Start with a phenylalanine. It sits in a loop of our target, a hydrophobin from Fusarium, beside a strand whose backbone is available for pairing. Against this site we place a 64-residue minibinder.

Here is the target: MKGLAALAPFLSVVAAIDAYLYITPDCRVTGPGGGFGSYMRCNNMRPNTCCGVDTTESPFQSIALQGIQDGFPAFLIGYRGGNCTERVARDSGHGSFKVCIPYFGISYTGCDWNPGVYKRDSLGEKVGCQRPDVLVLPDGTEYELSGLSNESFQEILDISALATGSSDIPDKFRVL

And here is the starting binder: MDKIDFSKNQTFKFKSKEDLIKKAREVKSQLEEAGIDYFIEIKGNTVYIEDPEGRKVELILDKN

Predicted structure:
């Protein structure tokens, strides 16, 4: 009976590409100088979908993709100006499970990825934006961000710029 | 610190990634002071900082 083949592929685990917005300059929870900072993560990033925040000023100094399968081209693009408004950086290299664009003096408001070689401009590719799903603090505590009002999201975004552990986060935010 | 001449392409080589990134920030700052739009492209061990007219600064990590 065939129908099982269609079911099996859909049940197979396909590695998802997640996008990361880091407070630190080097895509780490702890930096080379012993500093540390939170990051926010967008899970299961479709290509050309923006992972971002709708504020023109942002605490994020570096951006990353993780979950890139061997041989899969994933070109990371960084933006400023709120969500994915102004393209400011791209990593055209690949071949690593993780790709990081570090701090070049640019505070990123968003990032996306695509599987092809891009010119600076991409025509008619806008799929949309998603806000980060998860906040991860330096102590490893994770918070659910999906479903927050704009006000609550902005509140936890502002706090996360300086937070080091769960004691810094108001109790109304849901720990995962 | 020498001003970058954005009327032509320029190439710099570095033995450390940290020094390369530091120079990239200096170039970005000079472009911003001059009111010149820019885009940063990373290709392996090379970082390009380009303006809209295609002029660029090339920063190469040469770890030998």
């Amino acid at each position: 009976m065939k129908g099982l083949a269609a079911l099996a592929p859909f049940l197979s685990v396909v590695a998802a590409i997640d996008a990361y917005l880091y407070i630190t300059p080097d895509c780490r929870v702890t930096g080379p100088g012993g500093g540390f900072g939170s990051y926010m993560r967008c899970n299961n990033m479709r290509p050309n979908t923006c992972c971002g925040v709708d504020t023109t000023e942002s605490p994020f100094q570096s951006i990353a993709l993780q979950g890139i399968q061997d041989g899969f081209p994933a070109f990371l693009i960084g933006y400023r100006g709120g969500n994915c408004t102004e393209r400011v950086a791209r990593d055209s290299g690949h071949g690593s499970f993780k790709v990081c664009i570090p701090y070049f003096g640019i505070s990123y408001t968003g990032c996306d990825w695509n599987p092809g070689v891009y010119k600076r401009d991409s025509l008619g590719e806008k799929v949309g934006c998603q806000r980060p799903d998860v906040l991860v603090l330096p102590d490893g505590t994770e918070y659910e961000l999906s479903g927050l009002s704009n006000e609550s999201f902005q509140e936890i975004l502002d706090i996360s710029a300086l937070a080091t552990g769960s004691s810094d986060i108001p109790d109304k935010f849901r720990v995962l | 610190m020498d001003k970058i001449d954005f009327s032509k392409n320029q190439t710099f080589k570095f033995k450390s990634k940290e020094d390369l990134i530091k120079k990239a920030r200096e170039v970005k700052s000079q472009l911003e002071e001059a009111g010149i739009d820019y885009f940063i492209e990373i290709k392996g061990n090379t970082v390009y900082i380009e303006d809209p007219e295609g002029r660029k600064v090339e920063l190469i990590l040469d770890k030998n």

Every verdict on binding comes from assessing the interface of a predicted structure, so structures and outcomes alike are computed, not measured.

That phenylalanine is the target's F104. The binder's first helix meets it with I21, A24, R25 and K28, while the binder's second strand, F39 through I42, runs along target residues 87 to 92. Throughout, residues numbered 80 and above are the target's, and lower numbers are the binder's. Each variant is made from, and compared with, the best design so far, which we call the incumbent.

## Variant 1: F39T, E41T, E50Y

With F39T, E41T and E50Y, predicted affinity falls steeply. The binder gives up a ring lying across target R87 to R90, a salt bridge to R90 and a marginal contact with R120. No reliable complex emerges, and we cannot apportion the blame.

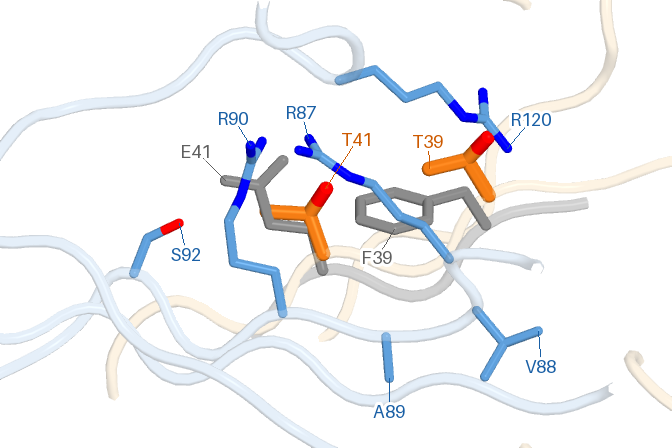
F39T and E41T, overlaid on the incumbent's pose near R87 to R90 and S92, with old side chains gray, new ones orange and target residues blue. Only one of the repeated predictions is pictured each time, with dashes for its possible hydrogen bonds; a bond that most other predictions lack is treated as absent in the text.

## Variant 2: I40A

I40A alone is expected to hurt badly. The isoleucine hydrogen-bonds through its backbone to V88 and R90 and rests its side chain against A89 and F104. Alanine could make the same backbone bonds, yet its binding mode is uncertain, which suggests that hydrophobic bulk matters here.

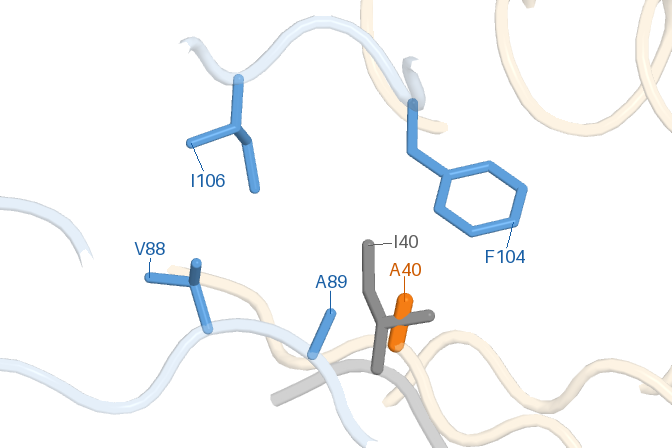
I40A beside target V88, A89, F104 and I106.

## Variant 3: F39Y, I40D

F39Y with I40D comes out far behind in the prediction. We have no trustworthy structure to inspect, but aspartate would bring a charge into the nonpolar spot beside A89 and F104, a plausible cost. The tyrosine's share is unknown.

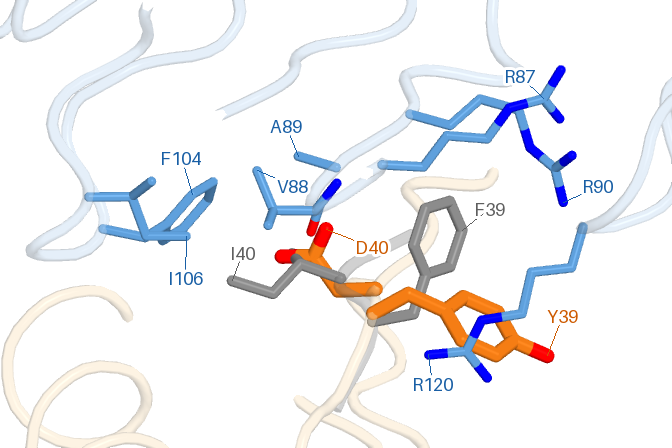
I40D and F39Y, overlaid on the incumbent's pose near target R87 to R90 and F104.

## Variant 4: E41W

The single mutation E41W is expected to reduce affinity sharply. Glutamate pairs with the positive R90 and hydrogen-bonds to S92. With tryptophan the binder finds no convincing placement, perhaps because that charge pairing is gone.

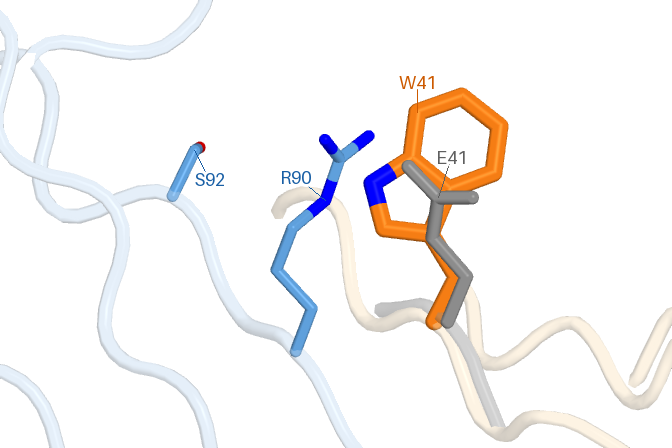
E41W beside target R90 and S92.

## Variant 5: I21V, A24E, Y38R

Combine I21V, A24E and Y38R, and the binder is predicted to bind far more weakly. Its position is unresolved, so we reason from the incumbent. Valine trims a contact with P102 and F104, glutamate puts charge beside F104, and arginine replaces a hydrogen bond to R80 with possible repulsion. Any of these could contribute.

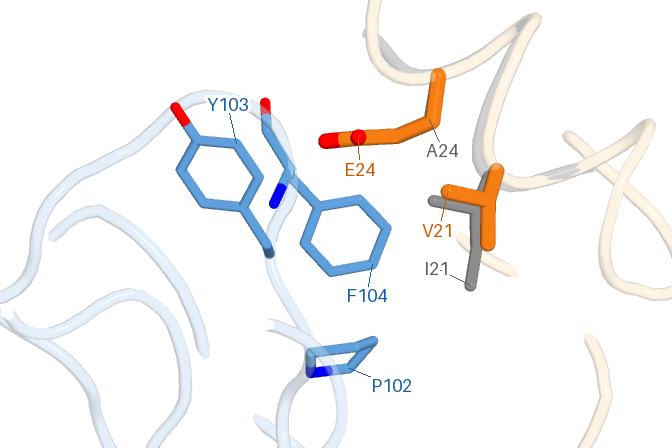
I21V and A24E, overlaid on the incumbent's pose near target P102, Y103 and F104.

## Variant 6: R25M, E41Y

R25M plus E41Y comes out behind in the prediction. Methionine lies against Y103 and F104 but loses arginine's hydrogen bond to the Y103 backbone. Tyrosine leans on R90, without the salt bridge or the bond to S92. Packing seems a poor exchange for these polar contacts, taken together.

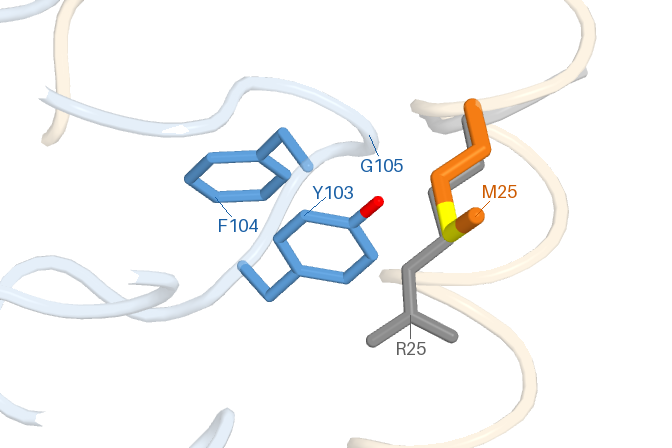
R25M beside target Y103, F104 and G105.

## Variant 7: F39I, I40F

F39I and I40F leave predicted affinity essentially unchanged, and the incumbent stays. F40 keeps the backbone pairing and extends its reach to I106, while I39 retains R87 and V88 but lets go of A89 and R90. Gains and losses may cancel, but position 40 apparently has room for a larger hydrophobe.

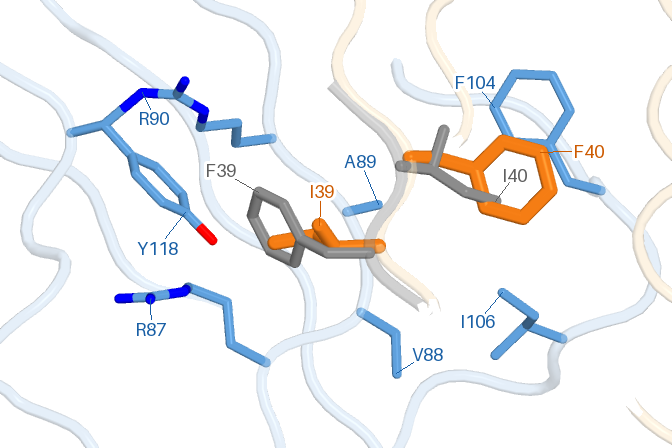
I40F and F39I beside target R87 to R90, F104 and I106.

## Variant 8: F39I, E41Q, I42V

Together, F39I, E41Q and I42V are expected to hurt. Glutamine hydrogen-bonds to R90 and S92 but has no charge to offer. Valine preserves the strand pairing while falling short of I101, and I39 covers less of the target strand. These modest losses may add up.

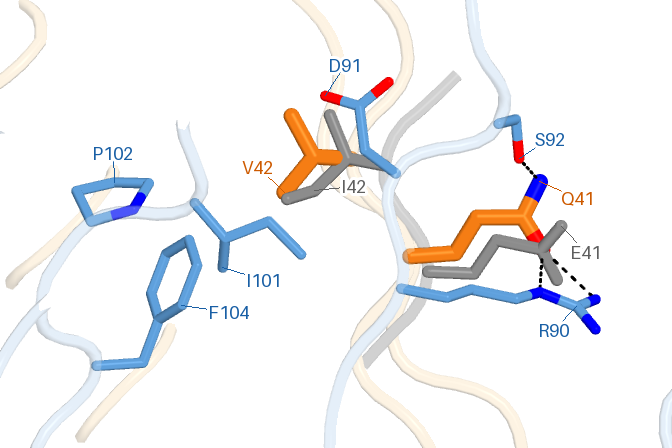
I42V and E41Q beside target R90 to S92, I101 and F104.

## Variant 9: Y38W, E41D

With Y38W and E41D, predicted affinity rises, and both mutations carry forward. In the binder's loop, position 38 trades a hydrogen bond to R80 for contact with the nonpolar V88 and I106. Aspartate retains the salt bridge to R90 and the bond to S92. The broad indole is a tempting explanation, though neither mutation is tested alone.

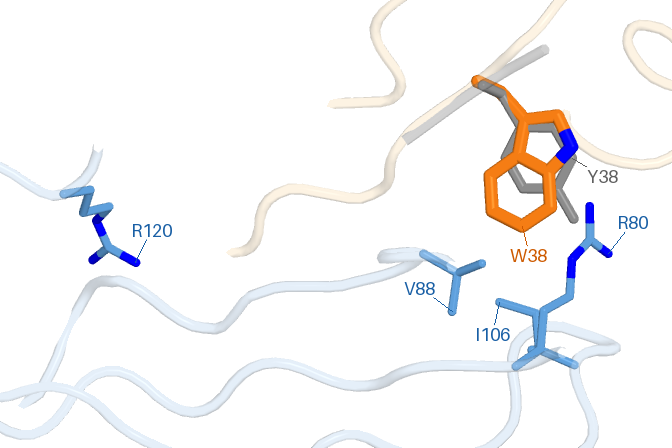
Y38W among target R80, V88, I106 and R120.

## Variant 10: D41F

D41F puts the binder far behind in the prediction. Phenylalanine still touches R90 and S92, but forms neither the salt bridge nor the hydrogen bond. As the only mutation, it is good evidence that simply filling this space cannot replace the acid.

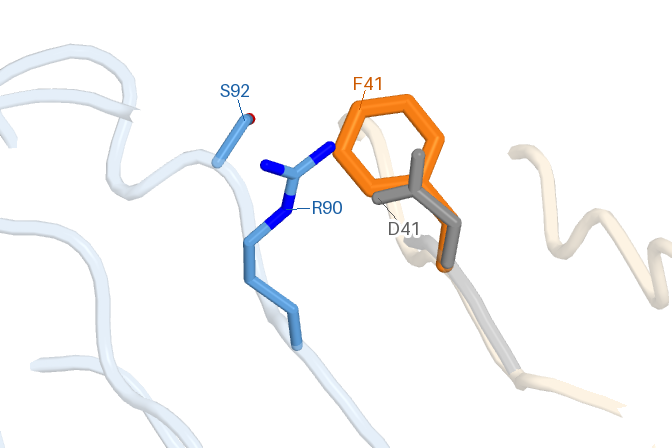
D41F beside target R90 and S92.

## Variant 11: R25S, W38Y, F39T

Now take R25S, W38Y and F39T: predicted affinity drops a long way. Serine bonds to the backbone of F104, where arginine bonded to that of Y103, and loses the packing against F104. Y38 and T39 only graze the target. The interface seems to thin out in several places at once.

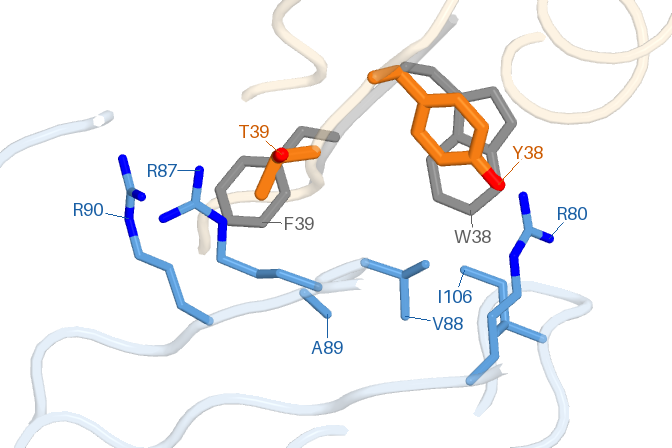
F39T and W38Y beside target R80, R87 to R90 and I106.

## Variant 12: E32Y, I42K

The variant carrying E32Y and I42K is predicted to bind much more weakly. Tyrosine removes the acid that pairs with R80, and lysine brings charge to where isoleucine meets D91, I101 and F104. Either could be costly, but the modelled complex is too uncertain to say.

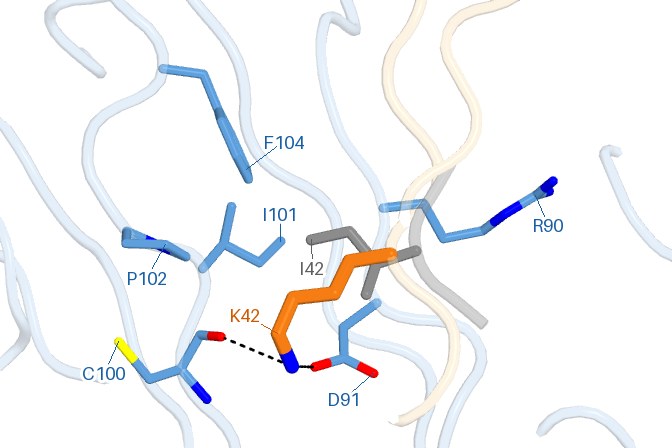
I42K among target D91, I101, P102 and F104.

## Variant 13: R25K, W38Y, D41L

R25K, W38Y and D41L are expected to reduce affinity greatly. No dependable arrangement is found. Losing the acid opposite R90 fits what we have seen, although giving up the tryptophan, or the arginine that bonds to Y103, may also count.

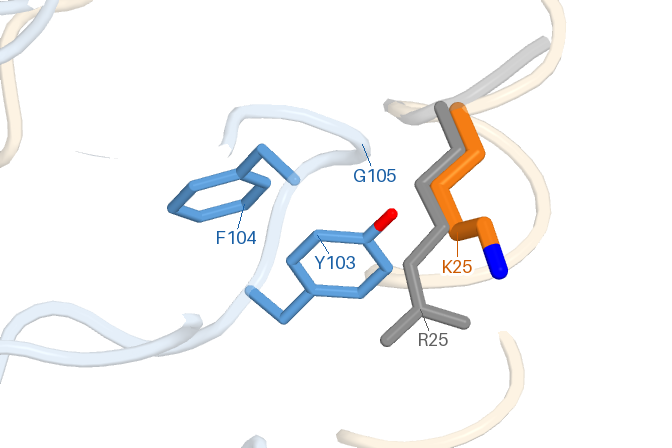
R25K, overlaid on the incumbent's pose near target Y103, F104 and G105.

## Variant 14: F39W, I40V

Under F39W and I40V, predicted affinity falls sharply. Both positions keep their partners, so their own contacts do not explain it. Elsewhere, V47 gains contact with F104, but I21 loses it, W38 leaves V88, and K43 approaches the similarly charged R90. The binder may be sitting less comfortably overall.

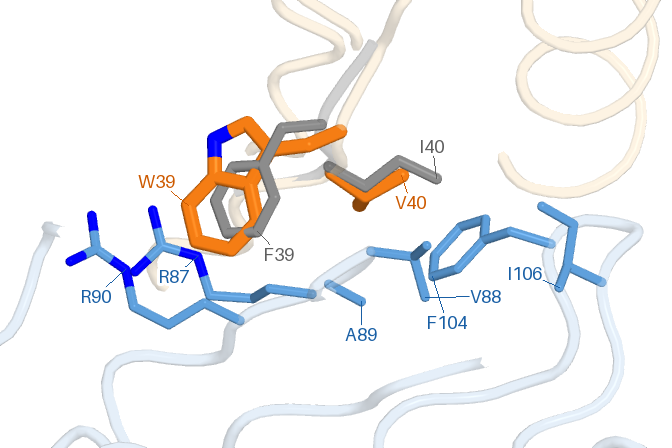
I40V and F39W beside target R87 to R90, F104 and I106.

## Variant 15: K28L

K28L is expected to enhance affinity, and it joins the incumbent. Lysine lies along F104, G105 and I106, whereas leucine keeps only F104. Leucine favors helices and suits an aromatic neighbor, but the contacts alone do not account for the gain.

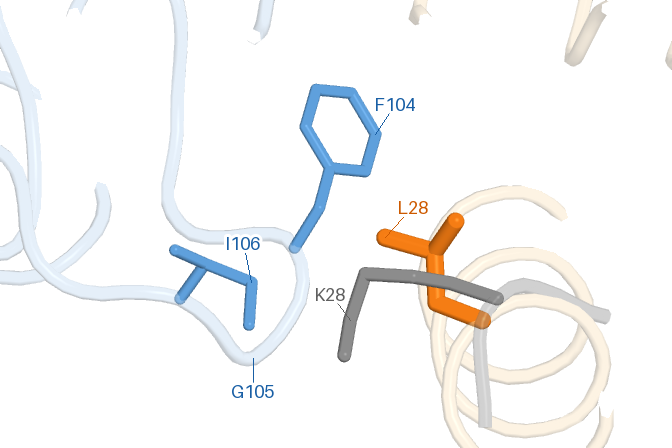
K28L beside target F104, G105 and I106.

## Variant 16: R25L, L28F, I42P

R25L, L28F and I42P come out far behind in the prediction, with no well-defined complex. Proline is a natural suspect, since it lacks the amide hydrogen used in strand pairing, and I42 pairs with R90 and S92. But L25 also forfeits the bond to Y103, and F28 adds bulk beside F104.

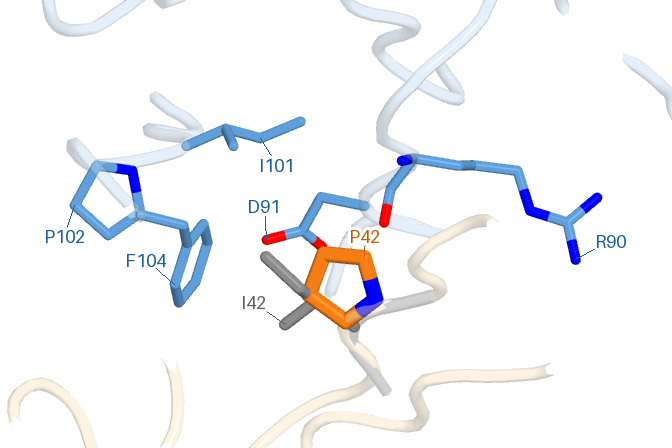
I42P, overlaid on the incumbent's pose near target R90, D91, I101 and F104.

## Variant 17: A24G, L28R, L31A

With A24G, L28R and L31A, the binder is predicted to bind more tightly, and all three carry forward. Arginine lies against F104 and I106 and hydrogen-bonds to the F104 backbone, despite nearing the positive R80. Glycine scarcely reaches F104, and position 31 has no consistent target contact before or after.

Meanwhile R25 settles against Y103 and V47 against F104, though D37 nears another acid, E86. The helix may be reseating around the loop, and no single mutation can take the credit.

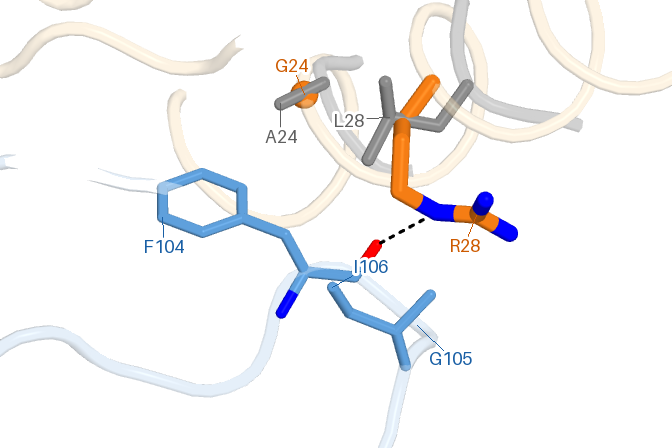
L28R and A24G beside target F104, G105 and I106.

## Variant 18: G24I, F39Q, I42E

G24I, F39Q and I42E are expected to hurt severely. The binder cannot be placed with any assurance. Isoleucine may crowd F104, glutamine removes the ring covering the target strand, and glutamate would sit beside both the acidic D91 and the nonpolar I101.

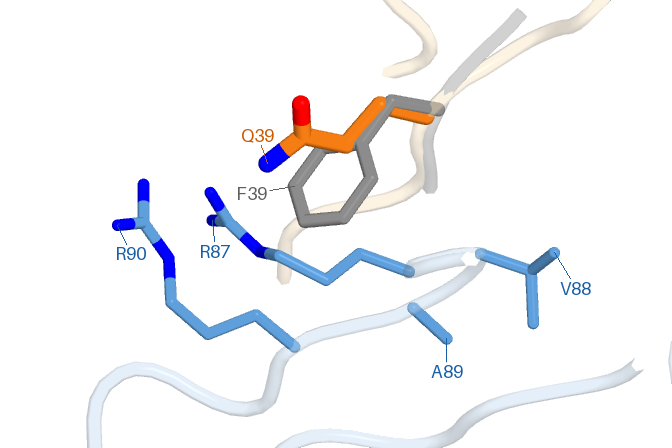
F39Q, overlaid on the incumbent's pose near target R87 to R90.

## What this target asks for

The best design overall is variant 17, which differs from the start by A24G, K28R, L31A, Y38W and E41D. It comes out far ahead of the starting binder in the prediction, and its interface is modelled with confidence.

Here is its sequence: MDKIDFSKNQTFKFKSKEDLIKKGREVRSQAEEAGIDWFIDIKGNTVYIEDPEGRKVELILDKN

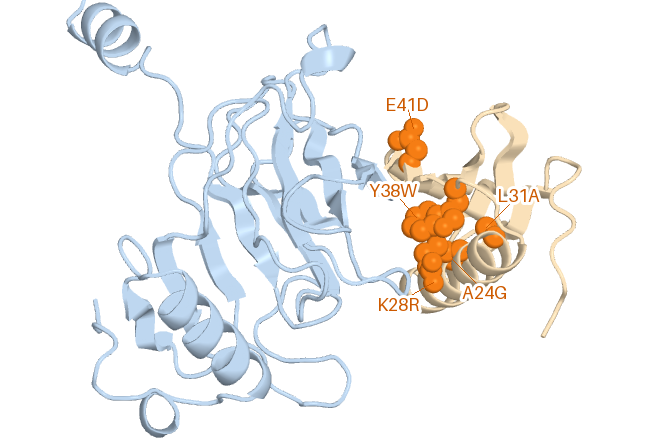
The whole final complex, with the target pale blue, the binder pale orange and side chains that differ from the start as orange spheres.

So what do the predictions favor? First, a binder strand that pairs with the backbone of target V88, R90 and S92 through positions 40 and 42. Both want substantial hydrophobic side chains facing F104: isoleucine serves at each, and phenylalanine is tolerated at 40 alongside F39I. On the strand's other face, they favor F39 across R87 to R90, and an acid at 41 for R90 and S92.

Second, they favor a helix that wraps the F104 loop, with I21 supplying nonpolar contact and R25 bonding to the loop's backbone. Position 28 takes leucine, or arginine in company with small residues at 24 and 31. At the edge of the site, the best design has E32 paired with R80 and W38 over V88 and I106, though neither contribution is isolated.

The predictions argue most directly against cutting position 40 down to alanine or replacing the acid at 41 with an aromatic ring. Variants with charge at 40 or 42, proline at 42, or threonine or glutamine at 39 also fare poorly, always alongside other mutations. Whether any of these designs binds is a question for experiment.